RelE is the toxin of a bacterial toxin–antitoxin system, or addiction module. The site in question spans a lysine-rich helix with a small hydrophobic patch, plus a neighbouring strand and a loop bearing a tryptophan.

The target: MDVVLSKNATKQFNRLPKTEQSKIRKKLIILKEDPYSGKQLSGNLNGLFSFKTWPFRIIYEINKKKKRVEVSKIAHRQGAYRN

The starting design, a 94-residue helical minibinder: EEEEEEEEEEEELERMKLLYLKLYAFADDFVDYLKSKGIFDPGEEDSIDVLREVVKRDDFEELLKEFMKAEMDEEDEEKYYDILKKFLEKLASQ

The two are predicted to dock like this:
Amino acid sequence: MDVVLSKNATKQFNRLPKTEQSKIRKKLIILKEDPYSGKQLSGNLNGLFSFKTWPFRIIYEINKKKKRVEVSKIAHRQGAYRN
Amino acid sequence: EEEEEEEEEEEELERMKLLYLKLYAFADDFVDYLKSKGIFDPGEEDSIDVLREVVKRDDFEELLKEFMKAEMDEEDEEKYYDILKKFLEKLASQ
């Protein structure tokens, strides 16, 4: 399943140090191969998933129609679930 | 002629590749956690070198449990502790 980053997620990714970018790219490969590797969120975040990559979180949803993982946020664990 | 053994081997290889991707990703996250605790220097230190040292510590199991508690729910922590501990020890023995 393809993995795409939103405009916001792309900006967040590009601001990270290169070492963190490298680690996150490996995590995105895992999501490509198994989109359900993250934990499903509930409440006001229903329909979203969180994949953990210390100390950050990858927030995404699974678009079954387009057969792709859509990453909306890459943020530090202390603020990833806001908004 | 159909080569069912080749197809089964390819499928098993793909499953094993994904499993190892997840296990190595966990190890990388654990090393970053240890560096964030100030136990090991941040930066360019090799992950394998960090693992070789942490498994020798008296508090290795406590550090691993603390990290797993921070990153997993209790159900996953209990389910995966032994597997992850053994994998880290195997990496450290290389």

Every structure and binding outcome here is computed, with nothing measured in an experiment. Each step edits the binder and is compared with the parent, the best design so far.

In the binder's first helix, Ala25 rests against target Lys27, while Asp32 pairs with target Lys23 near Glu20. Does Ala25→Met + Asp32→Trp make a better or a worse binder?

Prediction: A far worse one. No reliable binding pose emerges, perhaps because the larger side chains crowd the target helix.

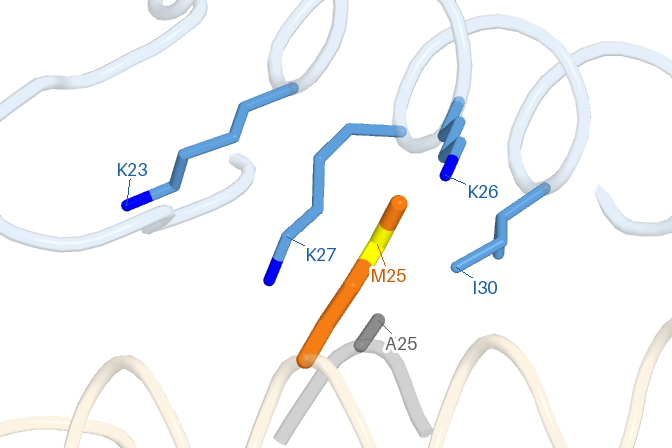
Ala25→Met beside target Lys23, Lys26, Lys27 and Ile30, with the old side chain gray, the new one orange and target residues blue. Throughout, dashed lines are the polar contacts of just the one model drawn; the discussion ignores those that don't recur across predictions.

Binder Leu18 grazes target Glu33 and Asp34, and binder Leu21 lies against target Ile30. What does Leu18→Thr + Leu21→Gly do to the strength of the complex?

Prediction: Weakens it greatly. The binder's placement becomes uncertain. Glycine probably both removes hydrophobic contact and loosens the helix.

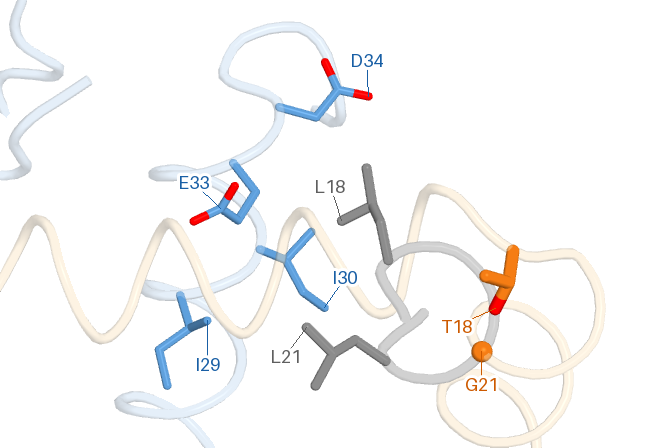
Leu18→Thr + Leu21→Gly, laid onto the parent's pose near target Ile29, Ile30, Glu33 and Asp34.

Binder loop residue Glu44 has no lasting target contact, while Asp76, in the fourth helix, forms a salt bridge with target Lys39. How does Glu44→Leu + Asp76→Gln change affinity?

Prediction: Probably lowers it. Gln76 only brushes target Ser37, so the lost charge pair may be the cost.

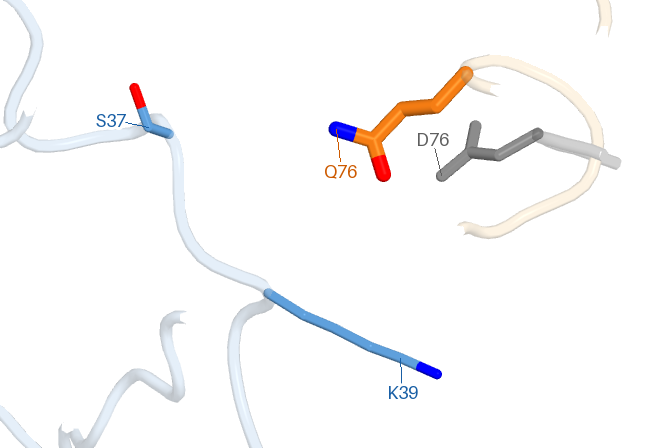
Asp76→Gln with target Ser37 and Lys39.

Binder Ala25 and Asp32 meet target Lys27 and Lys23, whereas the binder's Phe26 and Ile48 lack regular partners. Is the binder better or worse with Ala25→Ser + Phe26→Trp + Asp32→Ser + Ile48→Lys?

Prediction: Neither; it stays comparable, and the parent stands. The serines hydrogen-bond to those lysines, and new hydrogen bonds reach target Thr53 and Trp54. Losses may offset these gains, as binder Phe67 leaves target Trp54 and binder Glu71 loses its backbone bond to target Lys52.

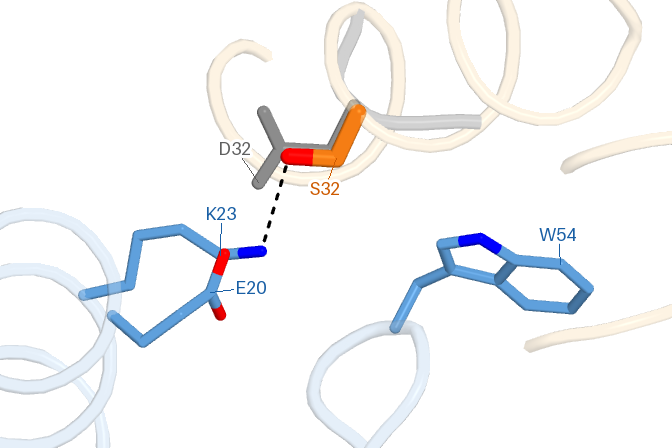
Asp32→Ser with target Glu20, Lys23 and Trp54.

Besides its backbone bond to target Lys52, Glu71 in the binder's third helix touches target Trp54 and pairs with target Arg57. Binder Ala25 faces target Lys27. What does Ala25→Asn + Glu71→Gln do to the complex?

Prediction: Weakens it. With no dependable pose, the contacts cannot say which edit is responsible.

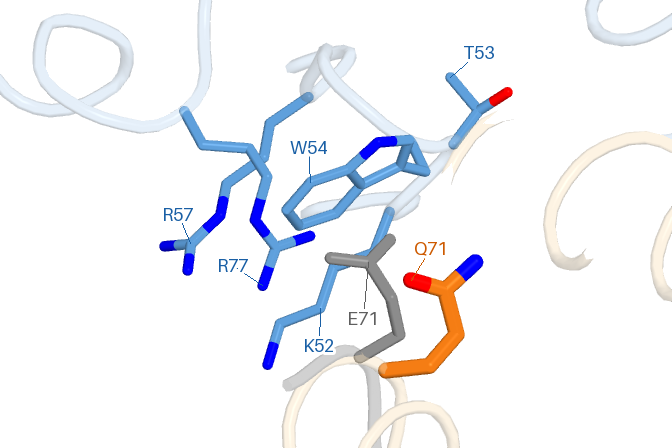
Glu71→Gln with target Lys52, Trp54 and Arg57.

Binder Ala25 touches target Lys27, binder Ser36 skims target Trp54, and the binder's Tyr24 and Glu78 make no consistent contact. How does Tyr24→Glu + Ala25→Ser + Ser36→Asp + Glu78→Ala change affinity?

Prediction: Probably raises it, and all four edits enter the parent. Glu24 forms a salt bridge with target Lys26, while Ser25 and Asp36 hydrogen-bond to target Lys27 and Trp54 respectively. Acidic and small polar groups plausibly suit this basic surface, though no single edit can take the credit.

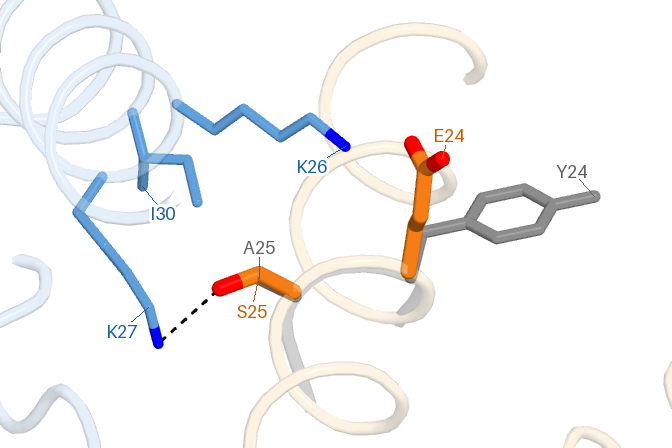
Tyr24→Glu + Ala25→Ser with target Lys26, Lys27 and Ile30.

Binder Asp36 and Glu71 now both contact target Trp54. Does Asp36→Leu + Glu71→Tyr give a better or a worse binder?

Prediction: A much worse one, with no convincing pose. Leucine cannot keep the side-chain hydrogen bond, and tyrosine may be too bulky beside the tryptophan.

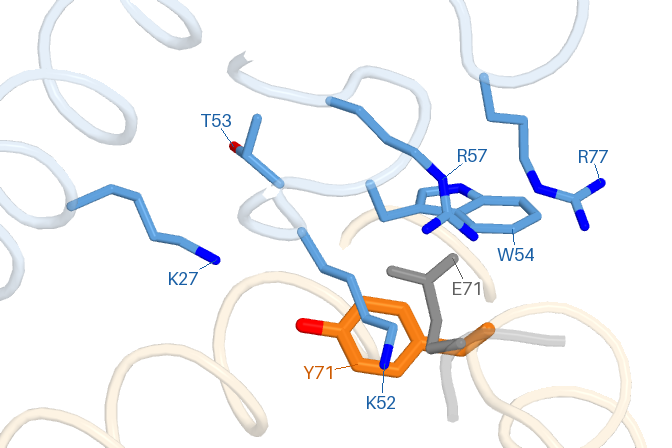
Glu71→Tyr with target Lys52, Trp54, Arg57 and Arg77.

Binder Asp32 pairs with target Lys23, and binder loop residue Asp73 with target Lys39. What does Asp32→Trp + Asp73→Glu do to binding strength?

Prediction: Weakens it. Glu73 keeps its salt bridge, while Trp32 leans on target Thr19 and Glu20. Giving up the polar link to target Lys23 seems the likelier cost.

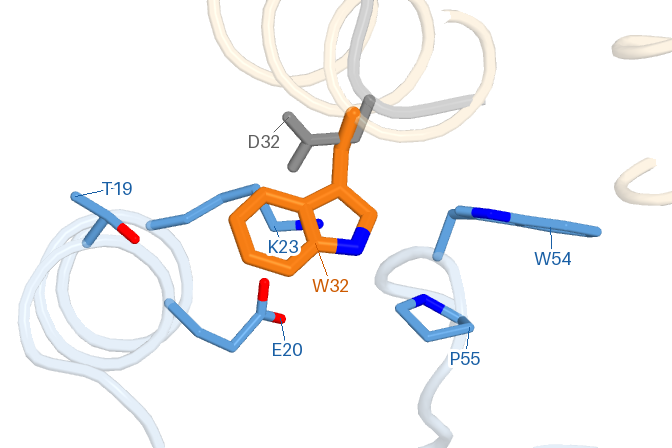
Asp32→Trp with target Thr19, Glu20 and Lys23.

Binder Leu21 nestles against target Ile29 and Ile30, and binder Ser25 hydrogen-bonds to target Lys27. How does Leu21→Val + Ser25→Glu affect affinity?

Prediction: Probably lowers it sharply, leaving the pose unresolved. Valine may fall short of the isoleucines, and glutamate may be too large despite its attractive charge.

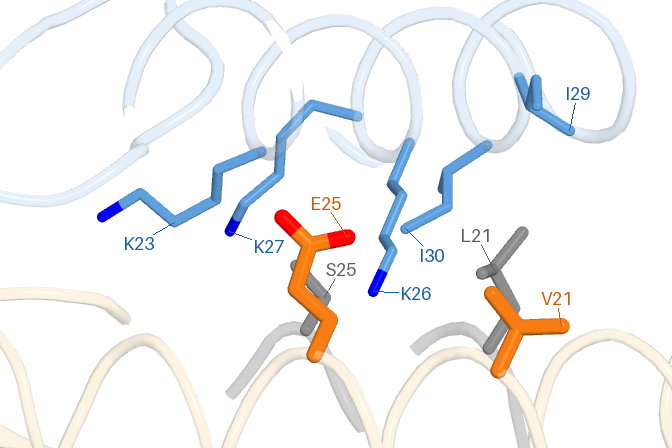
Leu21→Val + Ser25→Glu, laid onto the parent's pose near target Lys27, Ile29 and Ile30.

In this parent, binder Asp73 pairs with target Lys39, but binder Asp76 no longer does. Is Asp73→Asn + Asp76→Phe a change for better or worse?

Prediction: Far worse. The binder finds no trustworthy position, possibly because removing two acids reduces its attraction to a basic target.

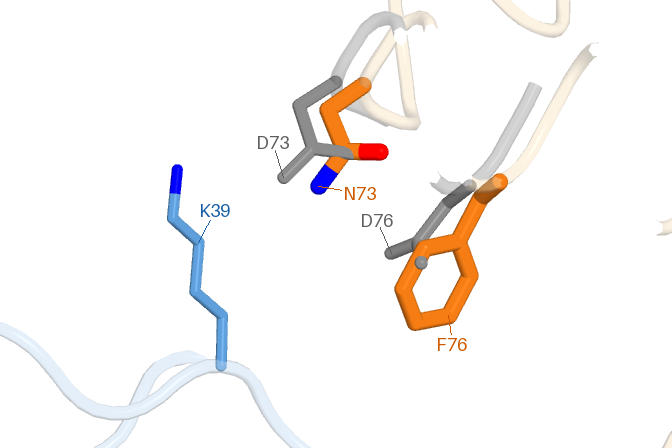
Asp73→Asn + Asp76→Phe with target Lys39.

Binder Asp32 still pairs with target Lys23 close to Glu20, and binder Ala70 lightly contacts target Trp54, Arg57 and Arg77. What does Asp32→Ser + Ala70→Glu do to the complex?

Prediction: Strengthens it, and both edits carry forward. Ser32 hydrogen-bonds to target Lys23, presumably without repelling Glu20. Glu70 lies against target Trp54 and forms a salt bridge with target Arg77. Either edit could contribute.

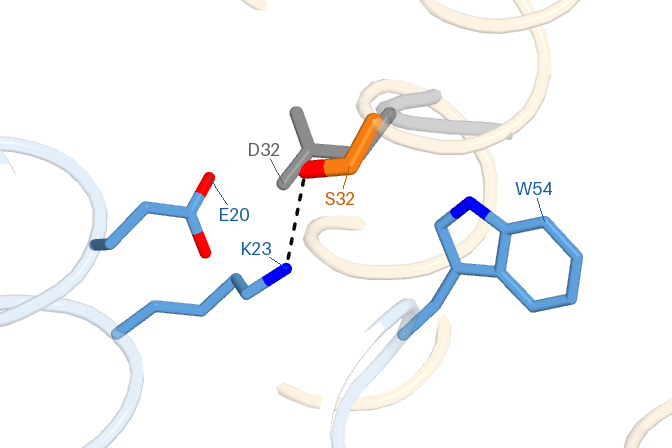
Asp32→Ser with target Glu20, Lys23 and Trp54.

Binder Leu18 and Leu21 cover the patch around target Ile30, while binder Glu70 and Glu71 flank target Trp54. How does Leu18→Asn + Leu21→Met + Glu70→Asp + Glu71→Asp change affinity?

Prediction: Probably lowers it greatly. Asn18 loses target Ile30, neither new aspartate reaches target Trp54, and the salt bridges to target Arg57 and Lys26 vanish, as does binder Asp36's hydrogen bond. The acids keep their charge, which suggests that reach matters too.

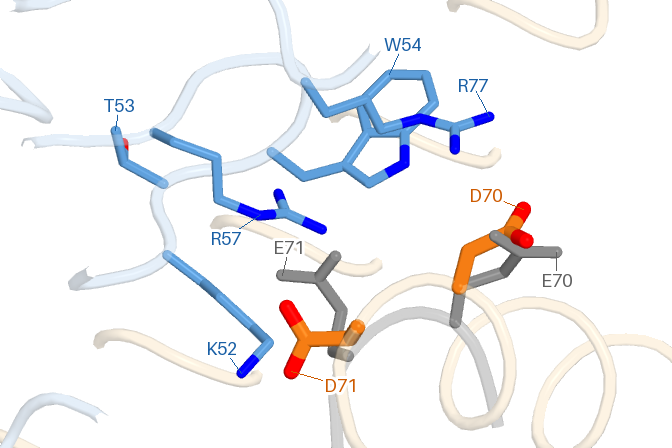
Glu70→Asp + Glu71→Asp with target Lys52, Trp54, Arg57 and Arg77.

Binder Asp36 hydrogen-bonds to target Trp54, and binder Glu70 pairs with target Arg77. Does Asp36→Met + Glu70→Arg make the binder better or worse?

Prediction: Much worse, with no credible pose. Methionine gives up the hydrogen bond, and arginine likely repels target Arg77.

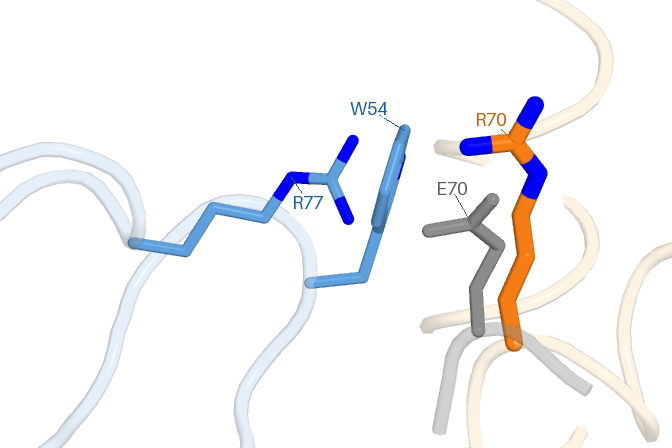
Glu70→Arg with target Trp54 and Arg77.

Binder Lys65 has no stable partner on RelE, whereas binder Glu71 engages target Lys52, Trp54 and Arg57. What does Lys65→Arg + Glu71→Met do to binding strength?

Prediction: Strengthens it, and both edits join the parent. Arg65 stays out of contact. Met71 drops the salt bridge but fits against target Lys52 and Trp54, and binder Glu70 takes over the backbone bond to that lysine. A flexible, nonpolar chain may suit the ring and the lysine's hydrocarbon stem.

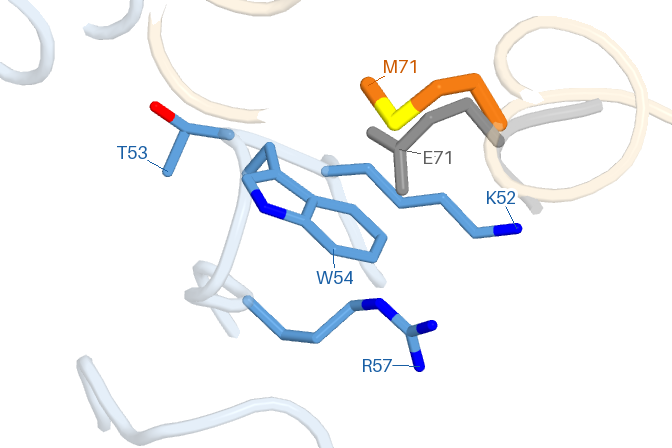
Glu71→Met with target Lys52, Thr53, Trp54 and Arg57.

Binder Lys17 makes no regular contact, and binder Ser32 hydrogen-bonds to target Lys23. How does Lys17→Tyr + Ser32→Asp change affinity?

Prediction: Probably lowers it. Tyr17 finds no partner, and Asp32 regains the salt bridge but again sits near target Glu20. That repulsion may outweigh the charge pair.

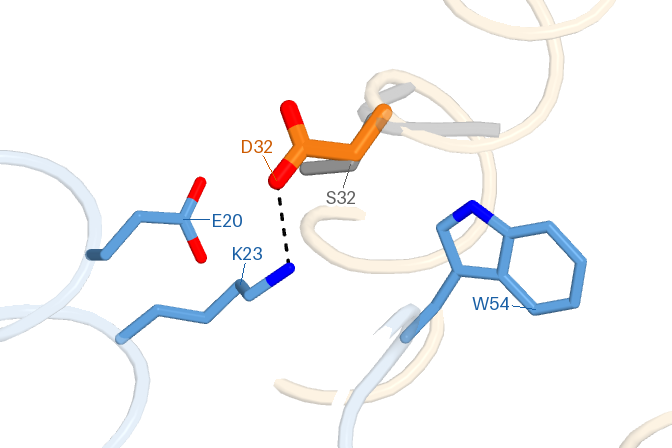
Ser32→Asp with target Glu20, Lys23 and Trp54.

Binder Glu9 lies outside the interface, while binder Phe67 rests on target Trp54. Does Glu9→Pro + Phe67→Val yield a better or a worse binder?

Prediction: A better one, which becomes the parent. Neither new residue holds a target contact, and binder Glu24 and Asp29 lose their salt bridges to target Lys26 and Lys23. The contacts do not explain this gain.

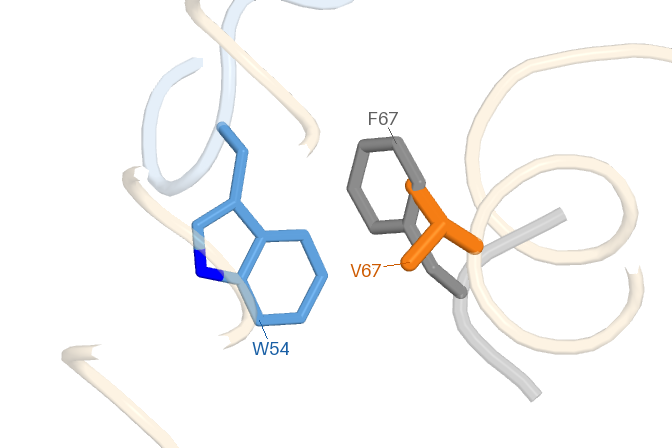
Phe67→Val with target Trp54.

Neither Phe26, in the binder's first helix, nor its loop residue Asp46 consistently touches RelE. What does Phe26→Trp + Asp46→Ser do to the complex?

Prediction: Weakens it. Trp26 just reaches target Lys27, but binder Met71 loses target Lys52 and Trp54, and binder Glu70 loses its backbone bond. The edits may indirectly shift the third helix.

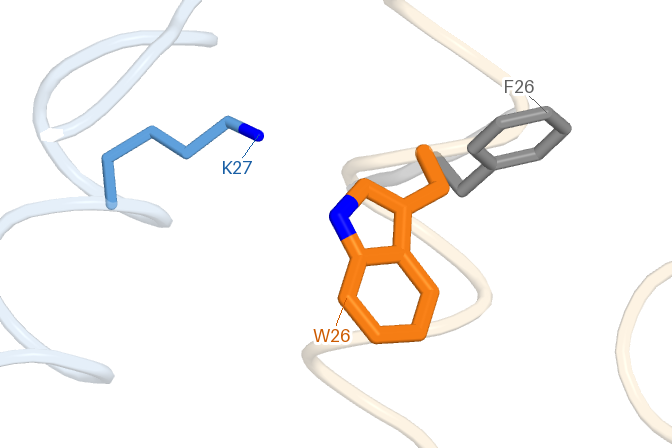
Phe26→Trp with target Lys27.

The best design is therefore the parent produced by Glu9→Pro + Phe67→Val, which is predicted to bind far better than the start. In all, it carries Glu9→Pro + Tyr24→Glu + Ala25→Ser + Asp32→Ser + Ser36→Asp + Lys65→Arg + Phe67→Val + Ala70→Glu + Glu71→Met + Glu78→Ala.

Its sequence: EEEEEEEEPEEELERMKLLYLKLESFADDFVSYLKDKGIFDPGEEDSIDVLREVVKRDDFEELLREVMKEMMDEEDEAKYYDILKKFLEKLASQ

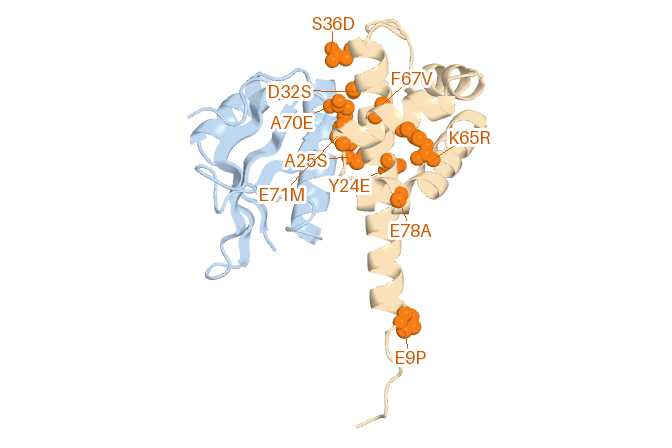
The final complex, with the target pale blue, the binder pale orange and side chains that differ from the start as orange spheres.

So what does RelE want from a binder? Along the binder's first helix, the predictions favor hydrophobic Leu18 and Leu21 over the patch around target Ile30, with binder Lys22 pairing with target Asp34. The acids Asp28 and Asp29 and the small, polar Ser25 and Ser32 then let the binder engage target Lys23, Lys26 and Lys27. Target Trp54 is the other anchor, surrounded by binder Asp29, Tyr33, a hydrogen-bonding Asp36, and the long, flexible Glu70 and Met71.

The predictions disfavor shrinking the binder's two leucines, adding bulk at 25, putting tryptophan or an acid at 32, making 36 nonpolar, placing a positive charge at 70, shortening 70 and 71, or stripping the acids near target Lys39. Because every step combines edits, each of these single-position preferences remains an inference.